Designing a minibinder against YafP

The target is the putative N-acetyltransferase YafP from Nostocales, possibly a single domain of it: MRDRNICLRLAEETDAWVMSAIHIAAIKALPTTFYTRKQLLAWRNYLDKPDGKYILQNMPAEIFWVAVENNMLTGFASFMVDELIALYVHPYYQGKGIGRALVTHFCHEAANQGIDKVITTASLYAEGFYLRQGFTAIKRAPHQLRTGIVVPVTKMSKNLTTA

The starting binder is: EKKMNRELIKALRDAERELKDQLREAQKSGTPEGKKAVAIVSKKLKVIRAIVMFIMARGGKLSPETVEFLKALVESLME

Folding the sequences together gives this model.
Amino acid sequence: MRDRNICLRLAEETDAWVMSAIHIAAIKALPTTFYTRKQLLAWRNYLDKPDGKYILQNMPAEIFWVAVENNMLTGFASFMVDELIALYVHPYYQGKGIGRALVTHFCHEAANQGIDKVITTASLYAEGFYLRQGFTAIKRAPHQLRTGIVVPVTKMSKNLTTA
Amino acid sequence: EKKMNRELIKALRDAERELKDQLREAQKSGTPEGKKAVAIVSKKLKVIRAIVMFIMARGGKLSPETVEFLKALVESLME
């Protein structure tokens, strides 16, 4: 599916630095409305500068896709089986349908594999976005970040229709 | 065809979740045994990912023989 000239492709290891930069930028752009500064720093793995190592560490266990516009990576998502694990859009490119394109791609791939329901763990900032993509909130829950810091999140699911 | 895949998908999901739990626990230990466990579990997760990628490349269209082979592979991976 093509939307607004957005091109999606599988990520390569050489994309890891840019994906790390997008992750950091996306979190840095968030206000402290729902999470404290310390919680936001933990969510971006305490990185001030992109190094790509966290992304590379996860790539063997997750499927990463990148969004490309004018030869620039503008966003990425990772998923595995029935779970959308990560979704980040660079702040300069928000509001252009990139997040929707990445989620739509994931749902399409899941449906084609015979998966009837997909899940994601949404930050409180992202909950509204997922509602607009047809996800339903299941419950508010504590979520332990890799660093051990705990943040409140919304567990969400979406029943897939036949493609 | 999609219905036949459901048992394989469940096996993959269950294996992935179990291996990620094992990885989390091994990463906490910090011992030489824990580091060895991280390497072993990470390799197993890479195989699970490869199977998912293979299914995706086929658009979810697998022969019954392939489904049974992949189910057996997942079982073998989990011991």
């Amino acid at each position: 599916m093509r939307d607004r000239n957005i091109c999606l492709r599988l990520a390569e290891e050489t994309d890891a630095w840019v994906m790390s930069a997008i992750h950091i930028a996306a979190i840095k752009a968030l206000p402290t409305t729902f999470y404290t500064r310390k919680q936001l720093l933990a969510w971006r793995n305490y990185l001030d500068k992109p190094d790509g190592k966290y992304i590379l560490q996860n790539m063997p266990a997750e499927i990463f896709w990148v969004a490309v516009e004018n030869n620039m990576l503008t966003g990425f998502a990772s998923f595995m089986v029935d779970e959308l694990i990560a979704l980040y859009v660079h702040p300069y490119y928000q509001g252009k349908g990139i997040g929707r394109a990445l989620v739509t791609h994931f749902c399409h791939e899941a449906a084609n594999q015979g998966i009837d329901k997909v899940i994601t763990t949404a930050s409180l900032y992202a909950e509204g976005f997922y509602l607009r993509q047809g996800f339903t909130a299941i419950k508010r829950a504590p979520h332990q970040l890799r660093t051990g810091i705990v943040v409140p999140v919304t567990k969400m699911s979406k029943n897939l229709t036949t493609a | 065809e999609k219905k036949m895949n459901r048992e394989l998908i469940k096996a993959l999901r269950d294996a992935e979740r179990e291996l990620k739990d094992q990885l989390r626990e091994a990463q906490k230990s910090g011992t030489p045994e824990g580091k060895k466990a991280v390497a072993i579990v990470s390799k197993k997760l890479k195989v699970i990912r490869a199977i998912v990628m293979f299914i995706m490349a086929r658009g979810g269209k697998l022969s019954p023989e392939t489904v049974e082979f992949l189910k057996a592979l997942v079982e073998s991976l989990m011991e």

Every structure and binding effect described here is a computational prediction, not a measurement.

1. What happens when the binder's first helix changes R to N at position 13, K to L at 20 and Q to L at 27? R13 and K20 form salt bridges with the target's D82 and E62, while Q27 has no steady contact. The mutant is predicted to bind far more weakly than the starting design, and cannot be placed reliably. Losing the charge pairs is a plausible cause.

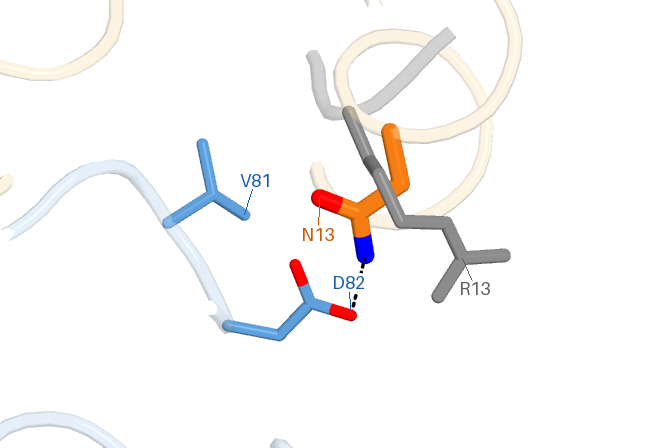
R to N at position 13 near the target's V81 and D82, with the old side chain gray, the new one orange and target residues blue. These views use one predicted model apiece and draw its polar contacts as dashes; a bond that most other predictions lack is treated as absent in the text.

2. What about S to N at position 42, a second-helix site with no steady target contact? Predicted affinity is about the same. N42 also stays clear of the target, which probably explains the indifference.

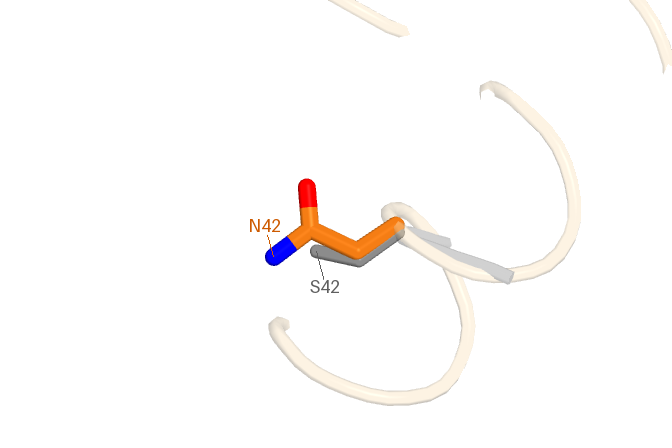
S to N at position 42, with no target residue close enough to draw.

3. How does the binder fare with R to N at position 6, R to E at 17 and V to Y at 52? On the target, R6 grazes G114 and D116, R17 pairs with D82, and V52 packs against I63 and M80. The combination is expected to reduce affinity. E17 loses the salt bridge. Y52 reaches further, to V81 and Q113, but the binder's I48 and I55 lose their packing. Charge reversal or crowding could be responsible.

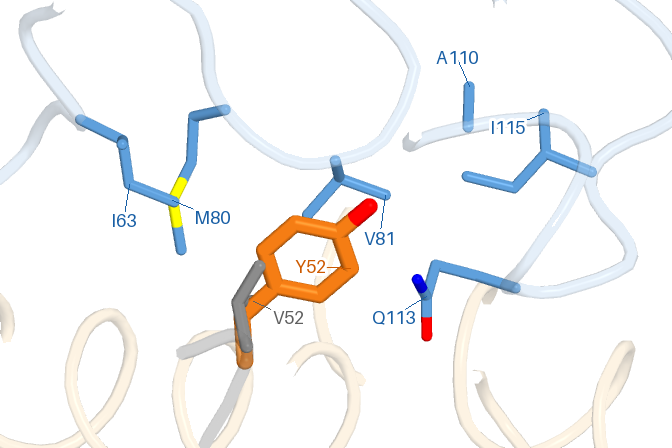
V to Y at position 52 among the target's I63, M80, V81 and Q113.

4. Suppose we change K to R at position 2, R to Q at 6 and K to Y at 20, where the old residues lie against the target's G114, brush G114 and D116, and pair with E62, respectively. What follows? The calculation disfavors this mutant. R2 gains a salt bridge to D116, Q6 hydrogen-bonds to the G114 backbone, and Y20 to E62 and R146. These gains may not repay the lost charge pair, reduced packing by the binder's R49, and its E16 approaching the target's like-charged E83.

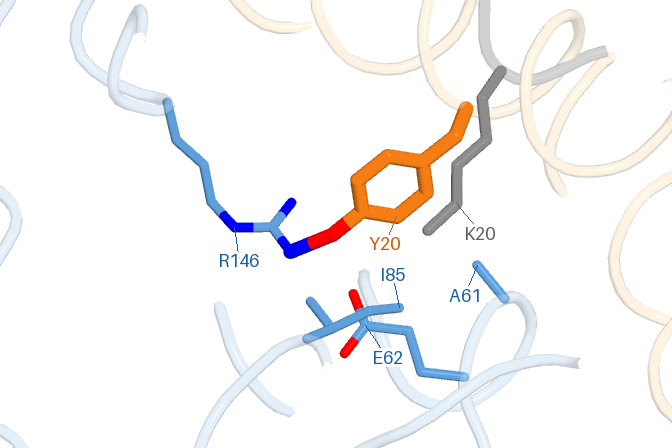
K to Y at position 20 beside the target's E62 and R146.

5. What is the effect of R to D at position 49, M to V at 53 and I to Q at 55? R49 hydrogen-bonds to the target's backbone at M59 and E62, M53 contacts L10 and I63, and I55 rests on Q113. These changes are predicted to destabilize the complex greatly, leaving no dependable pose. Aspartate cannot donate arginine's hydrogen bonds, though the other changes may also contribute.

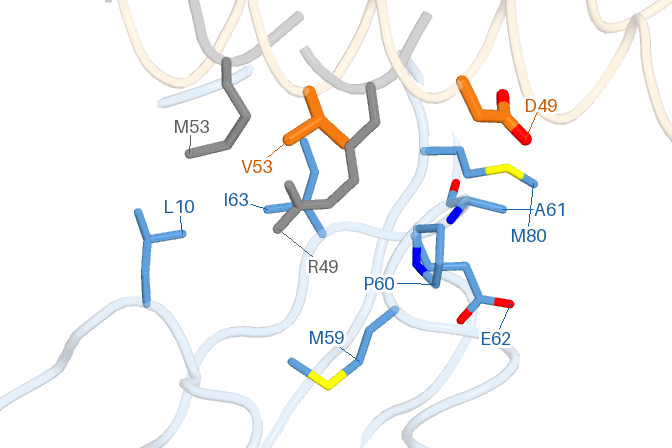
R to D at position 49 and M to V at 53, near the target's L10 and M59 through I63.

6. The binder's I9 packs against the target's I115. What does I to F at position 9 do? Predicted binding hardly moves. The ring adds contact with V81 and D82, but the binder's R13 loses its salt bridge to D82, so gain and loss may cancel.

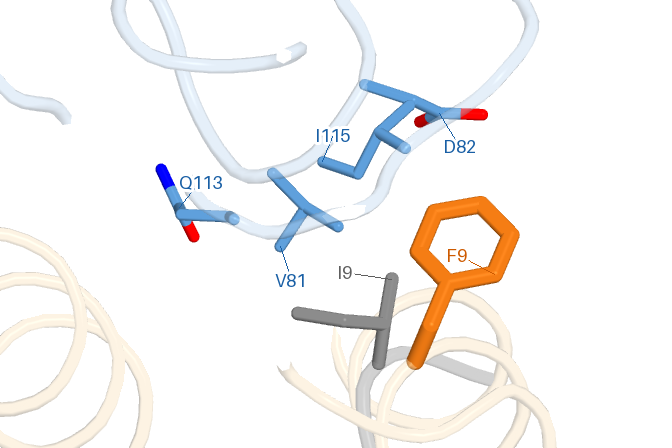
I to F at position 9 near the target's V81, D82 and I115.

7. The binder's L12 only grazes the target's V81. What comes of L to N at position 12? It is expected to hurt badly, and no reliable pose emerges. So light a contact does not explain this. Leucine may support the binder's own helical packing, a job poorly suited to polar asparagine.

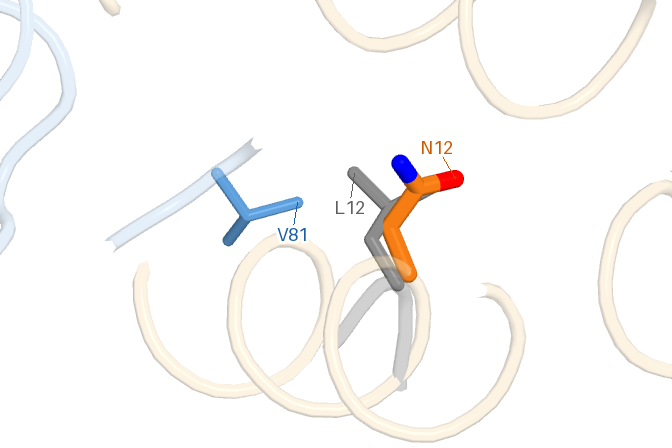
L to N at position 12 near the target's V81, overlaid on the earlier design's pose.

8. What if we change L to F at position 12, R to L at 13 and L to K at 45? The old residues skim the target's V81, pair with D82 and pack against A61, respectively. Predicted binding is much weaker, with no trustworthy placement. The salt bridge is no longer possible, and the other changes may disturb packing, but their shares cannot be separated.

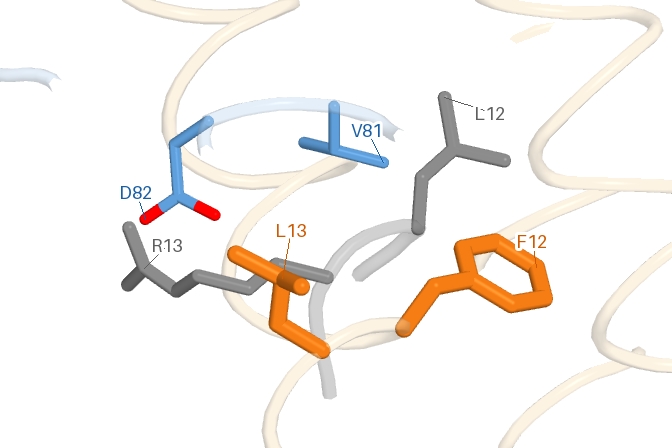
L to F at position 12 and R to L at 13, near the target's V81 and D82.

9. How does R to Y at position 6 fare, given that R6 lightly touches the target's G114 and D116? The calculation is essentially indifferent. Y6 makes no steady contact, suggesting that arginine contributes little in this design.

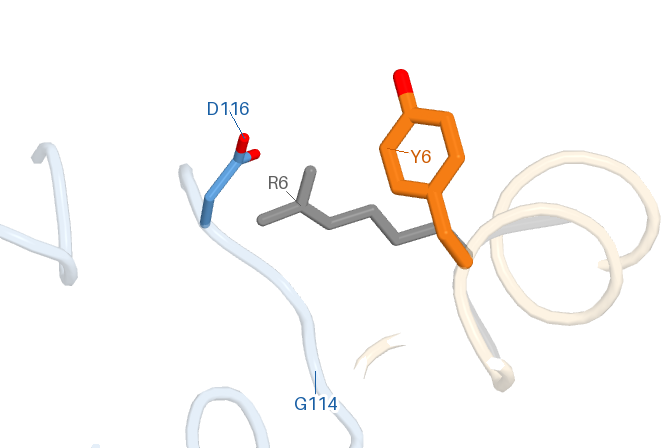
R to Y at position 6 near the target's G114 and D116.

10. What about I to M at position 9, against the target's I115? Expected affinity stays about level. M9 keeps that contact and adds Q113, while the binder's M56 loses the target's F79, perhaps an even trade.

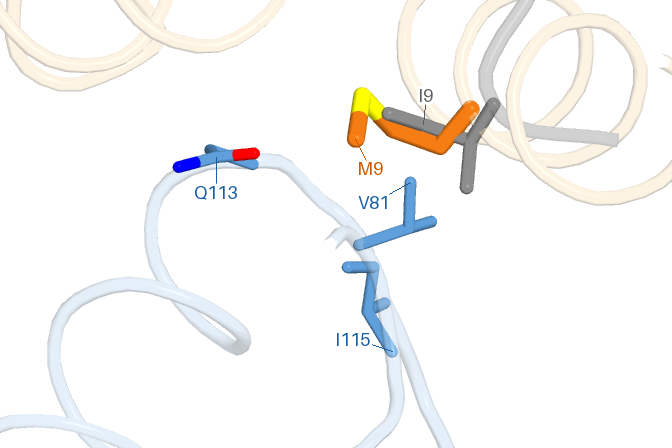
I to M at position 9 near the target's Q113 and I115.

11. The binder's E16 lies against the target's M80. What results from E to H at position 16? The mutant is predicted to bind far more tightly and becomes the best design so far. H16 keeps the packing and hydrogen-bonds to the backbone of the target's A61. Removing a negative charge near the target's acidic E62, D82 and E83 probably helps too.

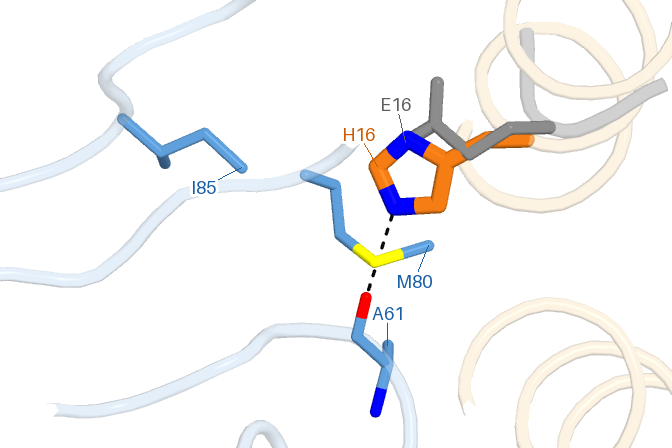
E to H at position 16 beside the target's A61, M80 and I85.

12. With H16 in place, what follows from R to L at position 13, K to V at 20 and G to I at 59? R13 and K20 pair with the target's D82 and E62, and the loop residue G59 brushes N112. The calculation strongly disfavors the mutant. L13 packs against V81 and D82, I59 against N112, and V20 merely skims A61. Nonpolar contact appears a poor substitute for the salt bridges.

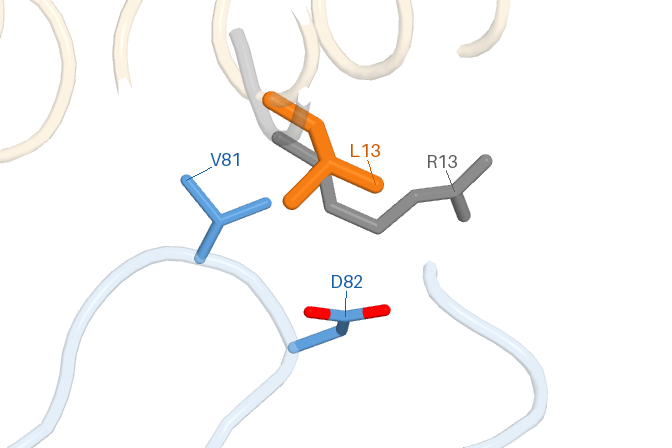
R to L at position 13 beside the target's V81 and D82.

13. How do R to K at position 6, I to N at 9 and M to L at 53 perform together? In the best design so far, R6 pairs with the target's D116, I9 contacts I115, and M53 touches L10 and I63. The changes are expected to enhance affinity, and all are carried forward. K6 retains the salt bridge, L53 keeps I63, and the binder's M56 trades I63 and Q113 for the target's W65. N9 stays against I115 and hydrogen-bonds to the backbone and side chain of Q113. Those bonds are a plausible source of the gain, though no mutant isolates them.

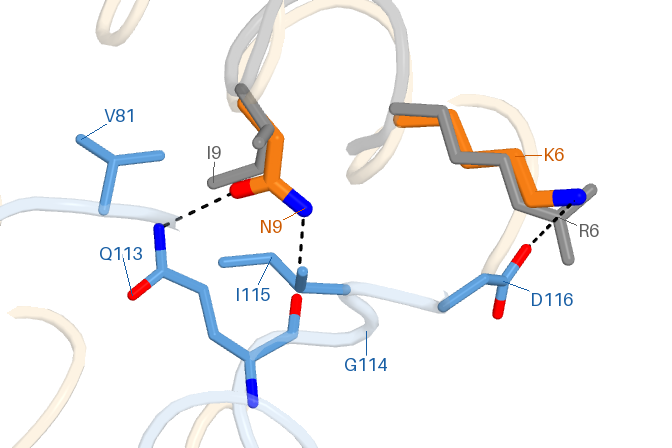
I to N at position 9 and R to K at 6, along the target's Q113 through D116.

14. What about N to V at position 9, V to Y at 52 and M to R at 56? On the target, N9 bonds to Q113, V52 contacts I63 and M80, and M56 lies against W65, F79 and E109. The mutant is predicted to destabilize the complex severely relative to the best design so far. R56 gains a salt bridge to E109 but leaves the aromatic residues, and V9 loses the hydrogen bonds. With Y52, the binder's I48 and I55 again lose their packing, which suggests crowding.

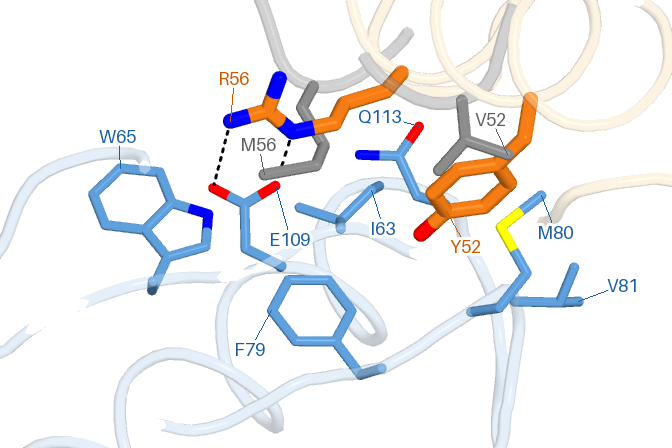
V to Y at position 52 and M to R at 56, near the target's I63, W65, F79, M80 and E109.

15. The binder's G59 only brushes the target's N112. What does G to N at position 59 do? Predicted affinity is practically unchanged. N59 touches N112 just as lightly, so it seems to add little.

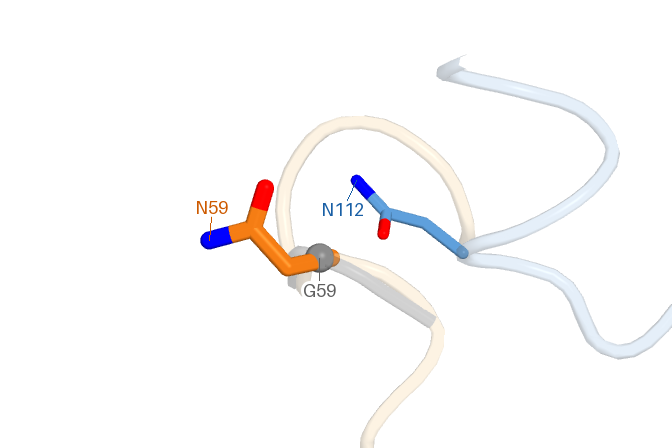
G to N at position 59 near the target's N112.

16. What does M to R at position 56 do alone, replacing the residue against the target's W65, F79 and E109? It is expected to hurt. R56 hydrogen-bonds to Q113 and the V81 backbone but loses the aromatic contacts. The binder's H16 loses its bond to A61, and K20 switches from E62 to E83. This largely nonpolar site probably suits methionine better than a charged group.

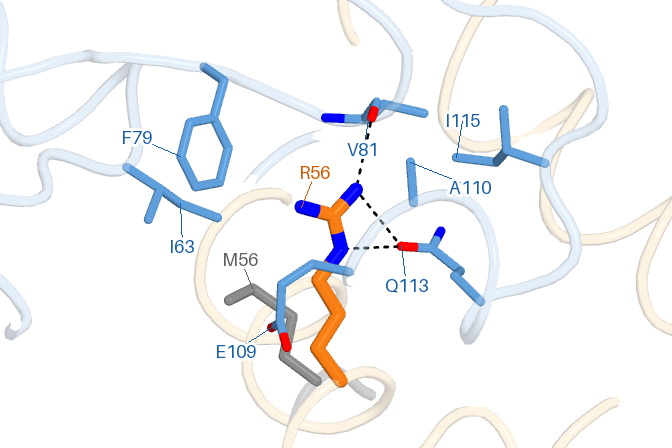
M to R at position 56 among the target's F79, V81, E109 and Q113.

The best design overall is mutant 13, which carries K6, N9, H16 and L53 and is predicted to bind far more tightly than the start: EKKMNKELNKALRDAHRELKDQLREAQKSGTPEGKKAVAIVSKKLKVIRAIVLFIMARGGKLSPETVEFLKALVESLME

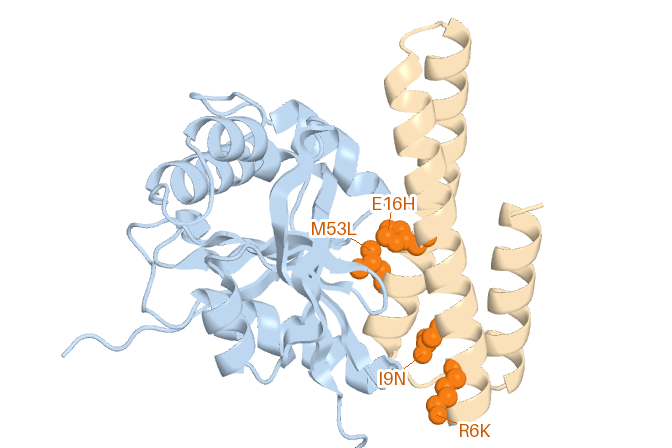
The final complex, with the target pale blue, the binder pale orange and side chains that differ from the start as orange spheres.

On the binder's first helix, the predictions favor histidine over glutamate at position 16, against the target's M80 and the A61 backbone. They also favor positive residues at 13, 17 and 20, facing D82 and E62, although these were only replaced in combination with other changes. Asparagine at 9, bonding to Q113, and lysine at 6, paired with D116, belong to a favored combination.

On the second helix, the favored design has R49 donating hydrogen bonds to the target's backbone, and moderately sized nonpolar residues at 48, 52, 53 and 56 covering M80, I63, W65 and F79. The calculations argue against asparagine at 12 and arginine at 56 and, less directly, against tyrosine at 52 or acidic residues at 17 and 49. Positions 42 and 59 tolerate asparagine but show no predicted benefit from it.